A largely helical protein surface that mixes aromatic and aliphatic side chains with charged ones poses a chemical problem: a binder must cover the oily parts without stranding the charges away from water. Here that surface belongs to a winged helix-turn-helix transcriptional regulator from Acidithiobacillus thiooxidans, and the binder is a 77-residue miniprotein with two helices. All structures and binding changes described here are computed predictions, not experimental observations.

Target sequence: MRFQTASVLKNIRDVEQHRVFWALIERMRLDNDFNLVIQAEIAVELDMQVQKVSRAIKELVEQGIIVKGAKHGRCCSYKLNPNMVRLMN

Starting binder: SQNVDAGNIREAFAKMLNALAKIIAKIIKEMKEAAKKGKGKKKAREEIERRYRKSIKRLRKIFEEKIEEAEKAEEEE

Folding the sequences together gives this model.
Amino acid sequence: MRFQTASVLKNIRDVEQHRVFWALIERMRLDNDFNLVIQAEIAVELDMQVQKVSRAIKELVEQGIIVKGAKHGRCCSYKLNPNMVRLMN
Amino acid sequence: SQNVDAGNIREAFAKMLNALAKIIAKIIKEMKEAAKKGKGKKKAREEIERRYRKSIKRLRKIFEEKIEEAEKAEEEE
């Protein structure tokens, strides 16, 4: 008997990364300058564990979707990778 | 087979990121043009932000619909 749980776990990972991505995008500055991100706020907004939010952010950085900036206290700053907006045509 | 479902979600995510990048590039261009003209910067920025937020909400809704579709297909088995 096959586990539906294994398929759901793969979908949860992709869904969690995507939901964290949208929370980040809603927080980004329109001039695409670095902005501080409080991961605990995102965790509360999405009803997710903060460790899962942190993992999703690390994966987005590794994929080149967002850029990690300077640390200010306990929080890091992030922005959208400028290379993603290189082409309009 | 199973790679079709996983591939659909990953493909949808990649398409959504590409669409988002195009929206952001357009907004950055519009912001630069508004700054050059110097008139009504607050009003121009508010309109640009409204379009950005509306486009982001539309993309988020489309992605959530694709997630729901994939979850329902798995449950019907």
């Amino acid at each position: 008997m096959r586990f539906q749980t294994a398929s759901v776990l793969k979908n949860i990972r992709d869904v969690e990364q995507h939901r964290v991505f949208w929370a980040l995008i809603e927080r980004m500055r329109l001039d695409n300058d670095f902005n501080l991100v409080i991961q605990a706020e995102i965790a509360v907004e999405l009803d997710m564990q903060v460790q899962k939010v942190s993992r999703a952010i690390k994966e987005l950085v590794e994929q080149g979707i967002i850029v990690k900036g300077a640390k200010h206290g306990r929080c890091c700053s992030y922005k959208l990778n400028p290379n993603m907006v290189r082409l309009m045509n | 087979s199973q790679n079709v479902d996983a591939g659909n979600i990953r493909e949808a995510f990649a398409k959504m990121l590409n669409a988002l990048a195009k929206i952001i590039a357009k907004i950055i261009k519009e912001m630069k043009e508004a700054a050059k003209k110097g008139k009504g910067k607050k009003k121009a920025r508010e309109e640009i932000e409204r379009r950005y937020r509306k486009s982001i909400k539309r993309l988020r809704k489309i992605f959530e619909e694709k997630i729901e579709e994939a979850e329902k297909a798995e449950e019907e088995e």

Substitutions are always in the binder, and each trial is built on and compared with the best design so far.

## Trial 1

Q: Glu71, on helix 2, has no steady contact with the target. What does Glu71Leu do?

A: Predicted affinity is about the same. Leucine finds no steady partner either, so its hydrophobic surface probably goes unused. The starting design stays.

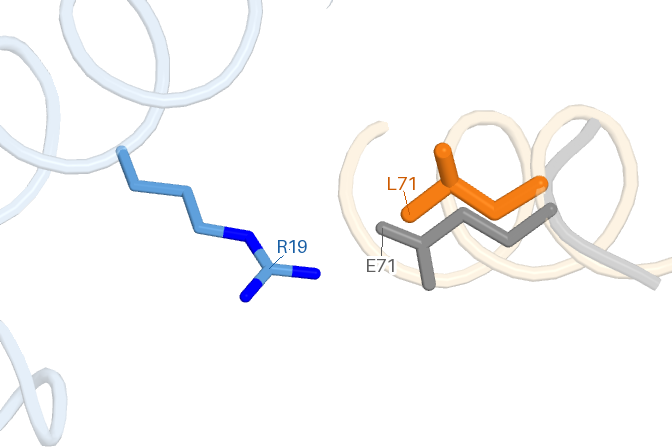
Glu71Leu near target Arg19, with the old binder overlaid on the new pose; close-ups show old side chains in gray, new ones in orange and target residues in blue. Throughout, dashed lines are the polar contacts of just the one model drawn; some don't hold up in repeat predictions, and the text doesn't count them.

## Trial 2

Q: On helix 1, Phe13 rests against target Gln17 and His18, while Ala25 grazes target Val85. How do Phe13Tyr and Ala25Glu fare together?

A: They leave predicted affinity essentially unchanged and are dropped. The pose shifts: Tyr13 meets target His18, Phe21 and Ile65, and Glu25 brushes target Arg86. Packing gained and lost elsewhere may cancel out.

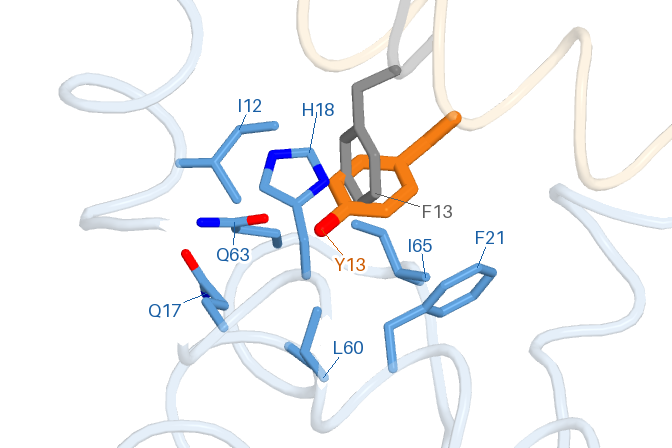
Phe13Tyr among target residues including Gln17, His18, Phe21 and Ile65.

## Trial 3

Q: Gln2, in a loop, has no steady partner, and Glu74, on helix 2, only skims target Val8. What follows from Gln2Ala with Glu74Leu?

A: Predicted affinity hardly moves. Neither new residue holds a target contact, suggesting that both lie outside the working interface. Neither is kept.

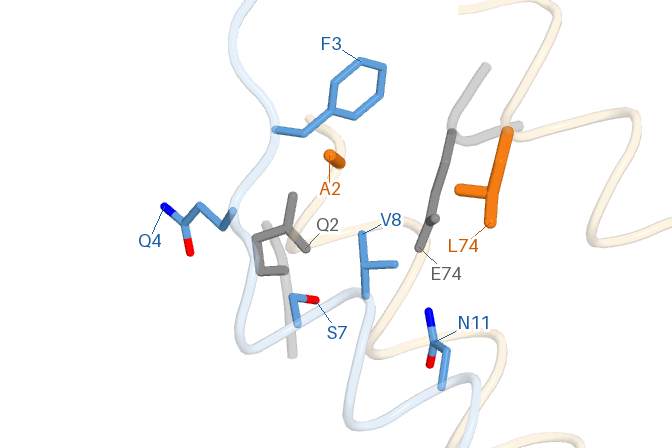
Glu74Leu and Gln2Ala, with target Phe3, Gln4, Ser7, Val8 and Asn11.

## Trial 4

Q: On helix 2, Tyr52 hydrogen-bonds to the backbone of target Ile25 and leans on target Leu30, while Ile67 touches target Val15. What about Tyr52Arg with Ile67Leu?

A: Predicted affinity is lower, and the pair is rejected. The binder cannot be placed reliably. Trading an aromatic ring for a charge beside a leucine could be costly, but this trial cannot separate the two substitutions.

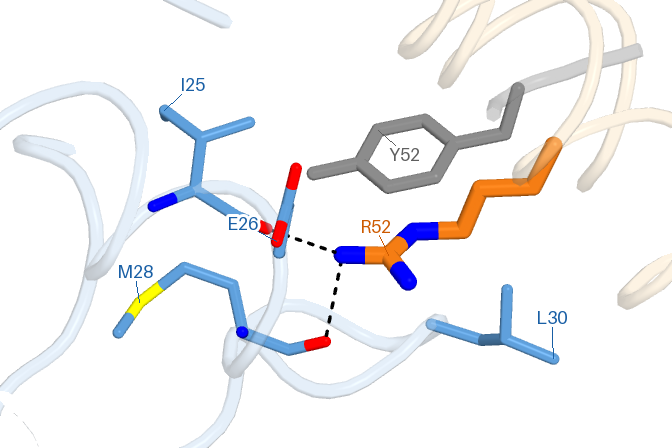
Tyr52Arg with target Ile25, Glu26, Met28 and Leu30.

## Trial 5

Q: Leu17, on helix 1, lies against target Phe21. Does Leu17Ile make a difference?

A: Predicted affinity stays level. Isoleucine keeps the contact, and binder Phe13 now reaches the same ring. The two isomers seem interchangeable here, and leucine remains.

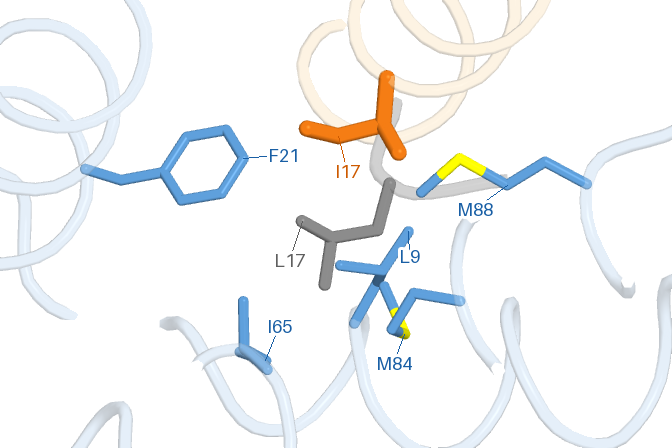
Leu17Ile with target Phe21, Ile65, Met84 and Met88.

## Trial 6

Q: Ala12, on helix 1, has no steady target contact, and Leu17 touches target Phe21. What do Ala12Val and Leu17Lys bring?

A: Predicted affinity is higher, making this the best design so far. In a shifted pose, Val12 still lacks a partner, Lys17 lies along target Met88, and binder Glu64 meets target Arg19. Lysine may pack with its hydrocarbon stem while its charge stays in water, though neither substitution can be credited alone.

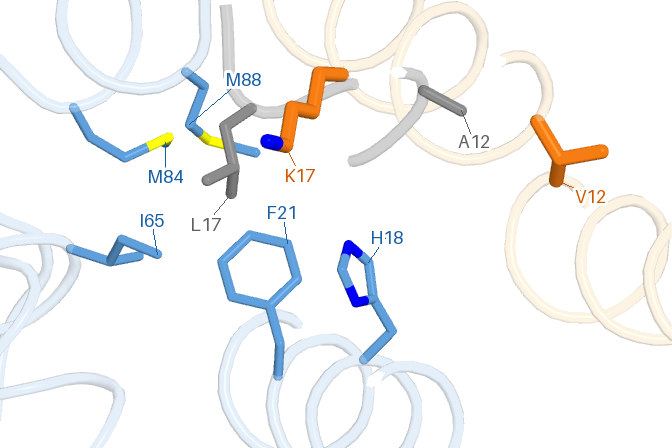
Leu17Lys and Ala12Val, with target His18, Phe21, Ile65, Met84 and Met88.

## Trial 7

Q: Arg53, on helix 2, hydrogen-bonds to the backbone of target Glu26 and Met28. What is the effect of Arg53Tyr?

A: Much lower predicted affinity rules it out, and no dependable pose emerges. Arginine can donate hydrogen bonds to several backbone carbonyls at once, which a rigid tyrosine probably cannot reproduce.

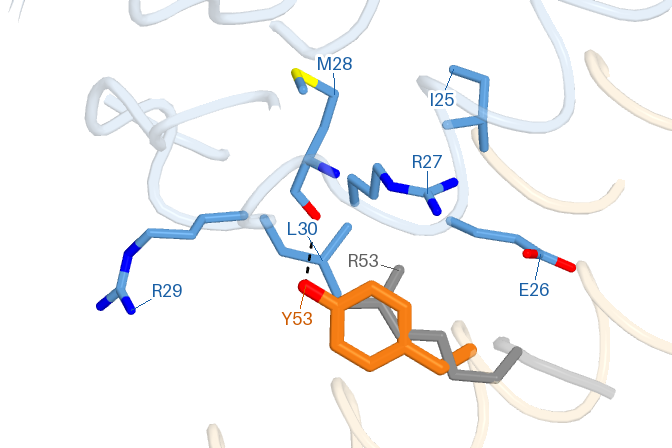
Arg53Tyr beside the target stretch from Ile25 to Leu30.

## Trial 8

Q: Met16, on helix 1, presses against target Trp22. How does the design respond to Met16Ala?

A: Predicted affinity is far higher, and the substitution is carried forward. Alanine still touches Trp22. Binder Ile9, Arg10 and Phe13 gain contacts with target Asp14, Lys10 and Gln17 respectively, although binder Leu20 leaves Trp22 and binder Phe63 leaves target His18. Removing bulk plausibly lets helix 1 settle more closely along the target.

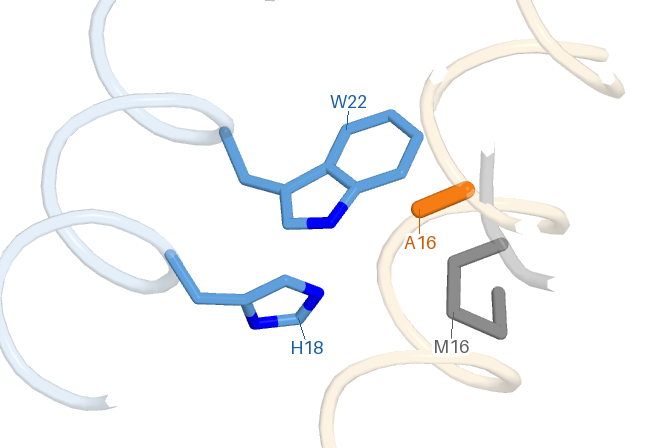
Met16Ala with target His18 and Trp22.

## Trial 9

Q: Asn3, in a loop, makes no steady target contact, while Ile67 now touches target Val15 and His18. Where do Asn3Glu and Ile67Leu lead?

A: The pair has higher predicted affinity and joins the best design so far. Glu3 has no steady partner, Leu67 keeps the same neighbors, and binder Phe13 trades target Gln17 for Ile65. These contacts do not clearly explain the gain. Leucine's acceptability here does point toward Tyr52Arg as the trouble in trial 4.

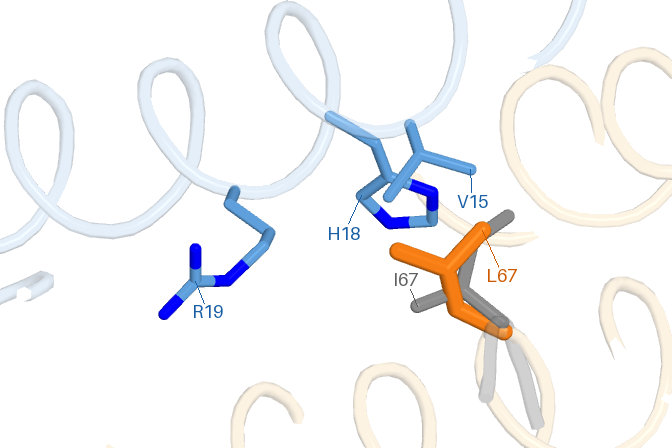
Ile67Leu with target Val15, His18 and Arg19.

## Trial 10

Q: Ile9, on helix 1, nestles against target Asn11, Asp14 and Val15. What happens with Ile9Tyr?

A: Predicted affinity is far lower, so isoleucine stays. The model finds no convincing placement, perhaps because the long ring cannot fit where a compact branched side chain does.

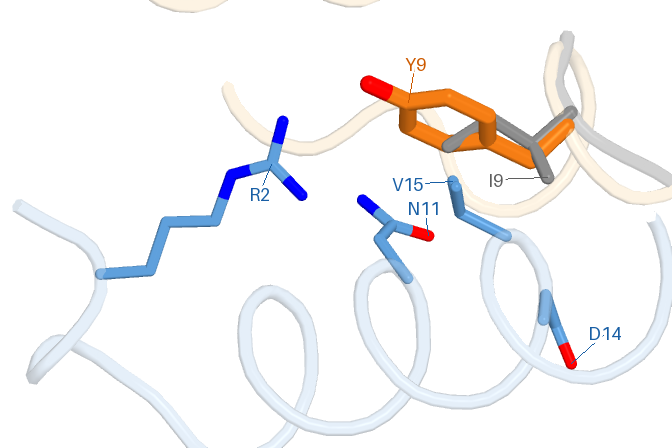
Ile9Tyr with target Arg2, Asn11, Asp14 and Val15.

## Trial 11

Q: Arg53 hydrogen-bonds to the backbone of target Met28, and Leu67 covers target Val15 and His18. How do Arg53Ser and Leu67Gly compare?

A: This variant has much lower predicted affinity and an uncertain pose, and is discarded. Serine is probably too short to reach the backbone, while glycine removes packing and tends to loosen helices. Either could be responsible.

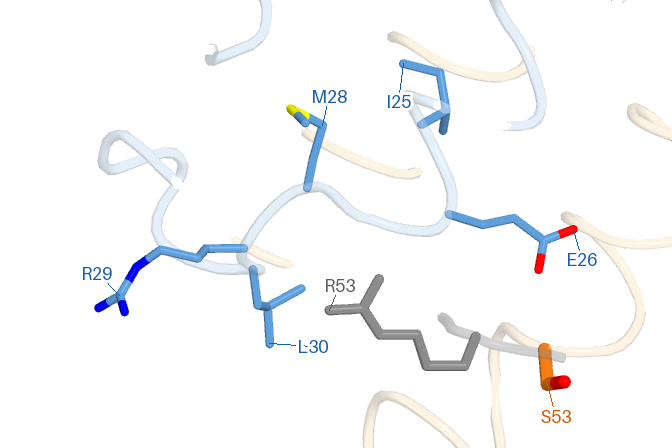
Arg53Ser, overlaid on the earlier design's pose, with target Ile25, Glu26, Met28, Arg29 and Leu30.

## Trial 12

Q: Phe13 sits among target His18, Phe21, Leu60 and Ile65, and Leu59, on helix 2, touches target Trp22. What comes of Phe13Leu with Leu59Phe?

A: Predicted affinity ends up far lower, and neither is adopted. Leu13 contacts target Asp14, Val15 and His18, leaving the hydrophobic cluster. Phe59 still touches Trp22, but binder Ala16 loses that contact and binder Ile9 loses target Asp14 and Val15. An underfilled pocket, crowding at the tryptophan, or both may be at work.

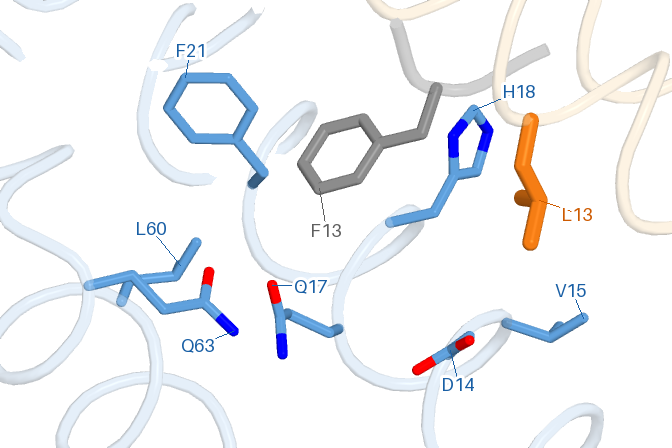
Phe13Leu with target residues including Asp14, Val15, His18, Phe21 and Leu60.

## Trial 13

Q: Asn18, on helix 1, touches target Met88, and Leu59 rests on target Trp22. What do Asn18His and Leu59Glu do?

A: The result is far lower predicted affinity with no trustworthy pose, so both are set aside. A carboxylate is likely a poor replacement for leucine against an indole ring, though the histidine may also contribute.

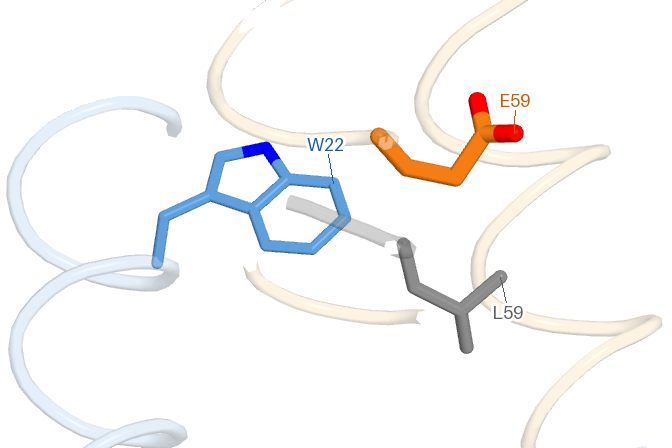
Leu59Glu beside target Trp22.

## Trial 14

Q: Arg60, on helix 2, lies against target Trp22 and Glu26 and forms salt bridges with target Glu26 and Glu45. How does Arg60Ser fare?

A: Predicted affinity is much lower, and arginine is retained. Serine touches only Trp22. Both salt bridges vanish, as does the one from binder Lys57 to Glu26, suggesting that the long cation organizes this acidic patch.

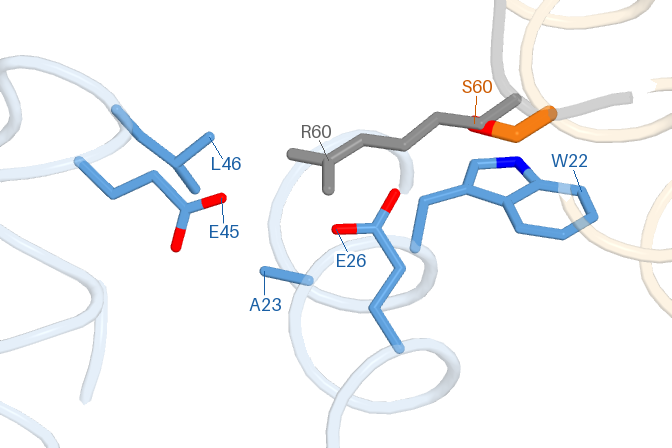
Arg60Ser with target Trp22, Ala23, Glu26, Glu45 and Leu46.

## Trial 15

Q: With Phe13 against target His18, Phe21, Leu60 and Ile65, and Leu59 against target Trp22, what do Phe13Tyr and Leu59Gly produce?

A: They give far lower predicted affinity and no well-defined pose, and are not kept. Tyr13 was tolerated in trial 2, so lost packing at position 59 is the likelier cause, although the design has changed since then.

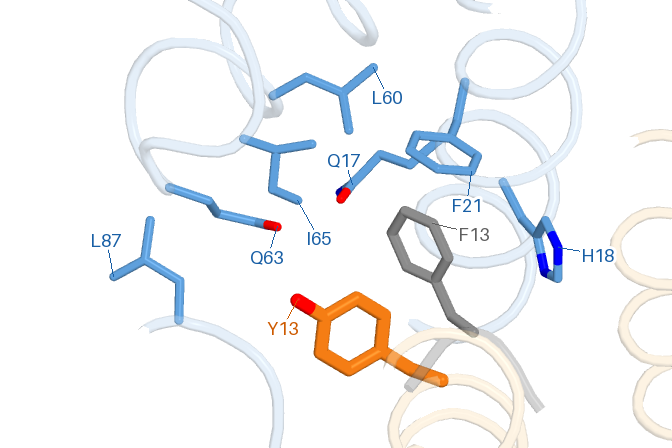
Phe13Tyr, overlaid on the earlier design's pose, with target residues including His18, Phe21, Leu60 and Ile65.

## Trial 16

Q: Arg10, on helix 1, forms a salt bridge with target Asp14 and touches the like-charged target Lys10. Glu71 now contacts target Val15. What about Arg10Lys with Glu71Gln?

A: Predicted affinity is lower, and both are dropped. Gln71 keeps its contact, but the new lysine loses the salt bridge while remaining near the target's positive charge. That probably matters, though it is not tested alone.

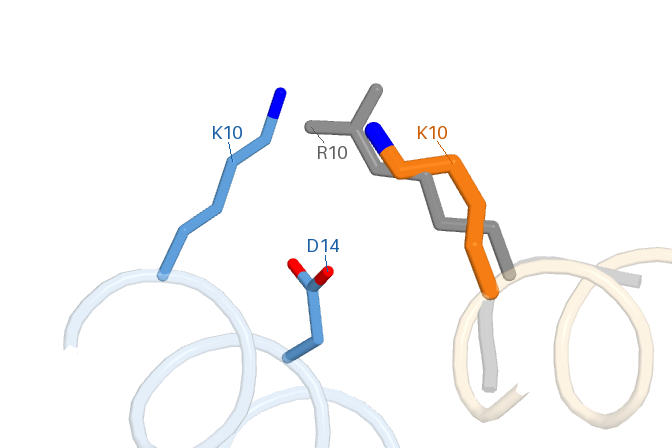
Arg10Lys with target Lys10 and Asp14.

## What the target wants

The best design overall comes from trial 9 and carries Asn3Glu, Ala12Val, Met16Ala, Leu17Lys and Ile67Leu. Its predicted affinity is far higher than the starting design's, and its interface is modelled with confidence.

Final binder: SQEVDAGNIREVFAKAKNALAKIIAKIIKEMKEAAKKGKGKKKAREEIERRYRKSIKRLRKIFEEKLEEAEKAEEEE

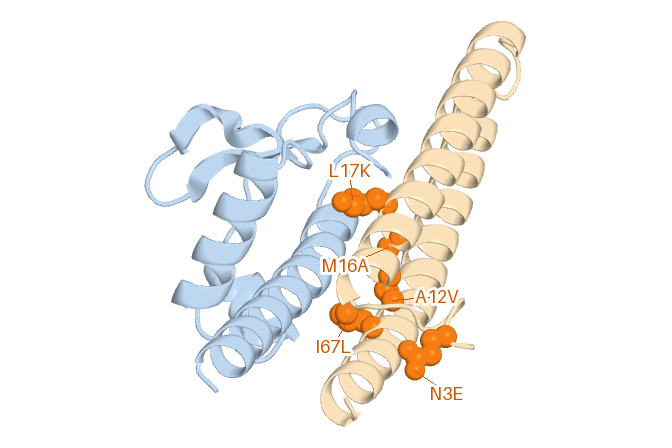
The whole final complex, with the target in pale blue, the binder in pale orange and side chains that differ from the start as orange spheres.

On helix 1, the predictions favor compact Ile9 beside target Val15, an aromatic ring at position 13 among target His18, Phe21, Leu60 and Ile65, and a small residue at 16 against target Trp22. On helix 2, they favor arginine at 53 for the target backbone at Met28, and at 60 for target Glu26 and Glu45.

Less certainly, because the evidence comes from paired substitutions, they favor binder Arg10 by target Asp14, Lys17 along target Met88, Tyr52 on target Leu30, Leu59 on target Trp22 and Leu67 on target Val15 and His18.

The predictions argue against extra bulk at binder positions 9 and 16, replacing the arginines at 53 and 60, and probably charge or glycine at 59. Adding leucine where the binder scarcely meets the target brings no predicted benefit.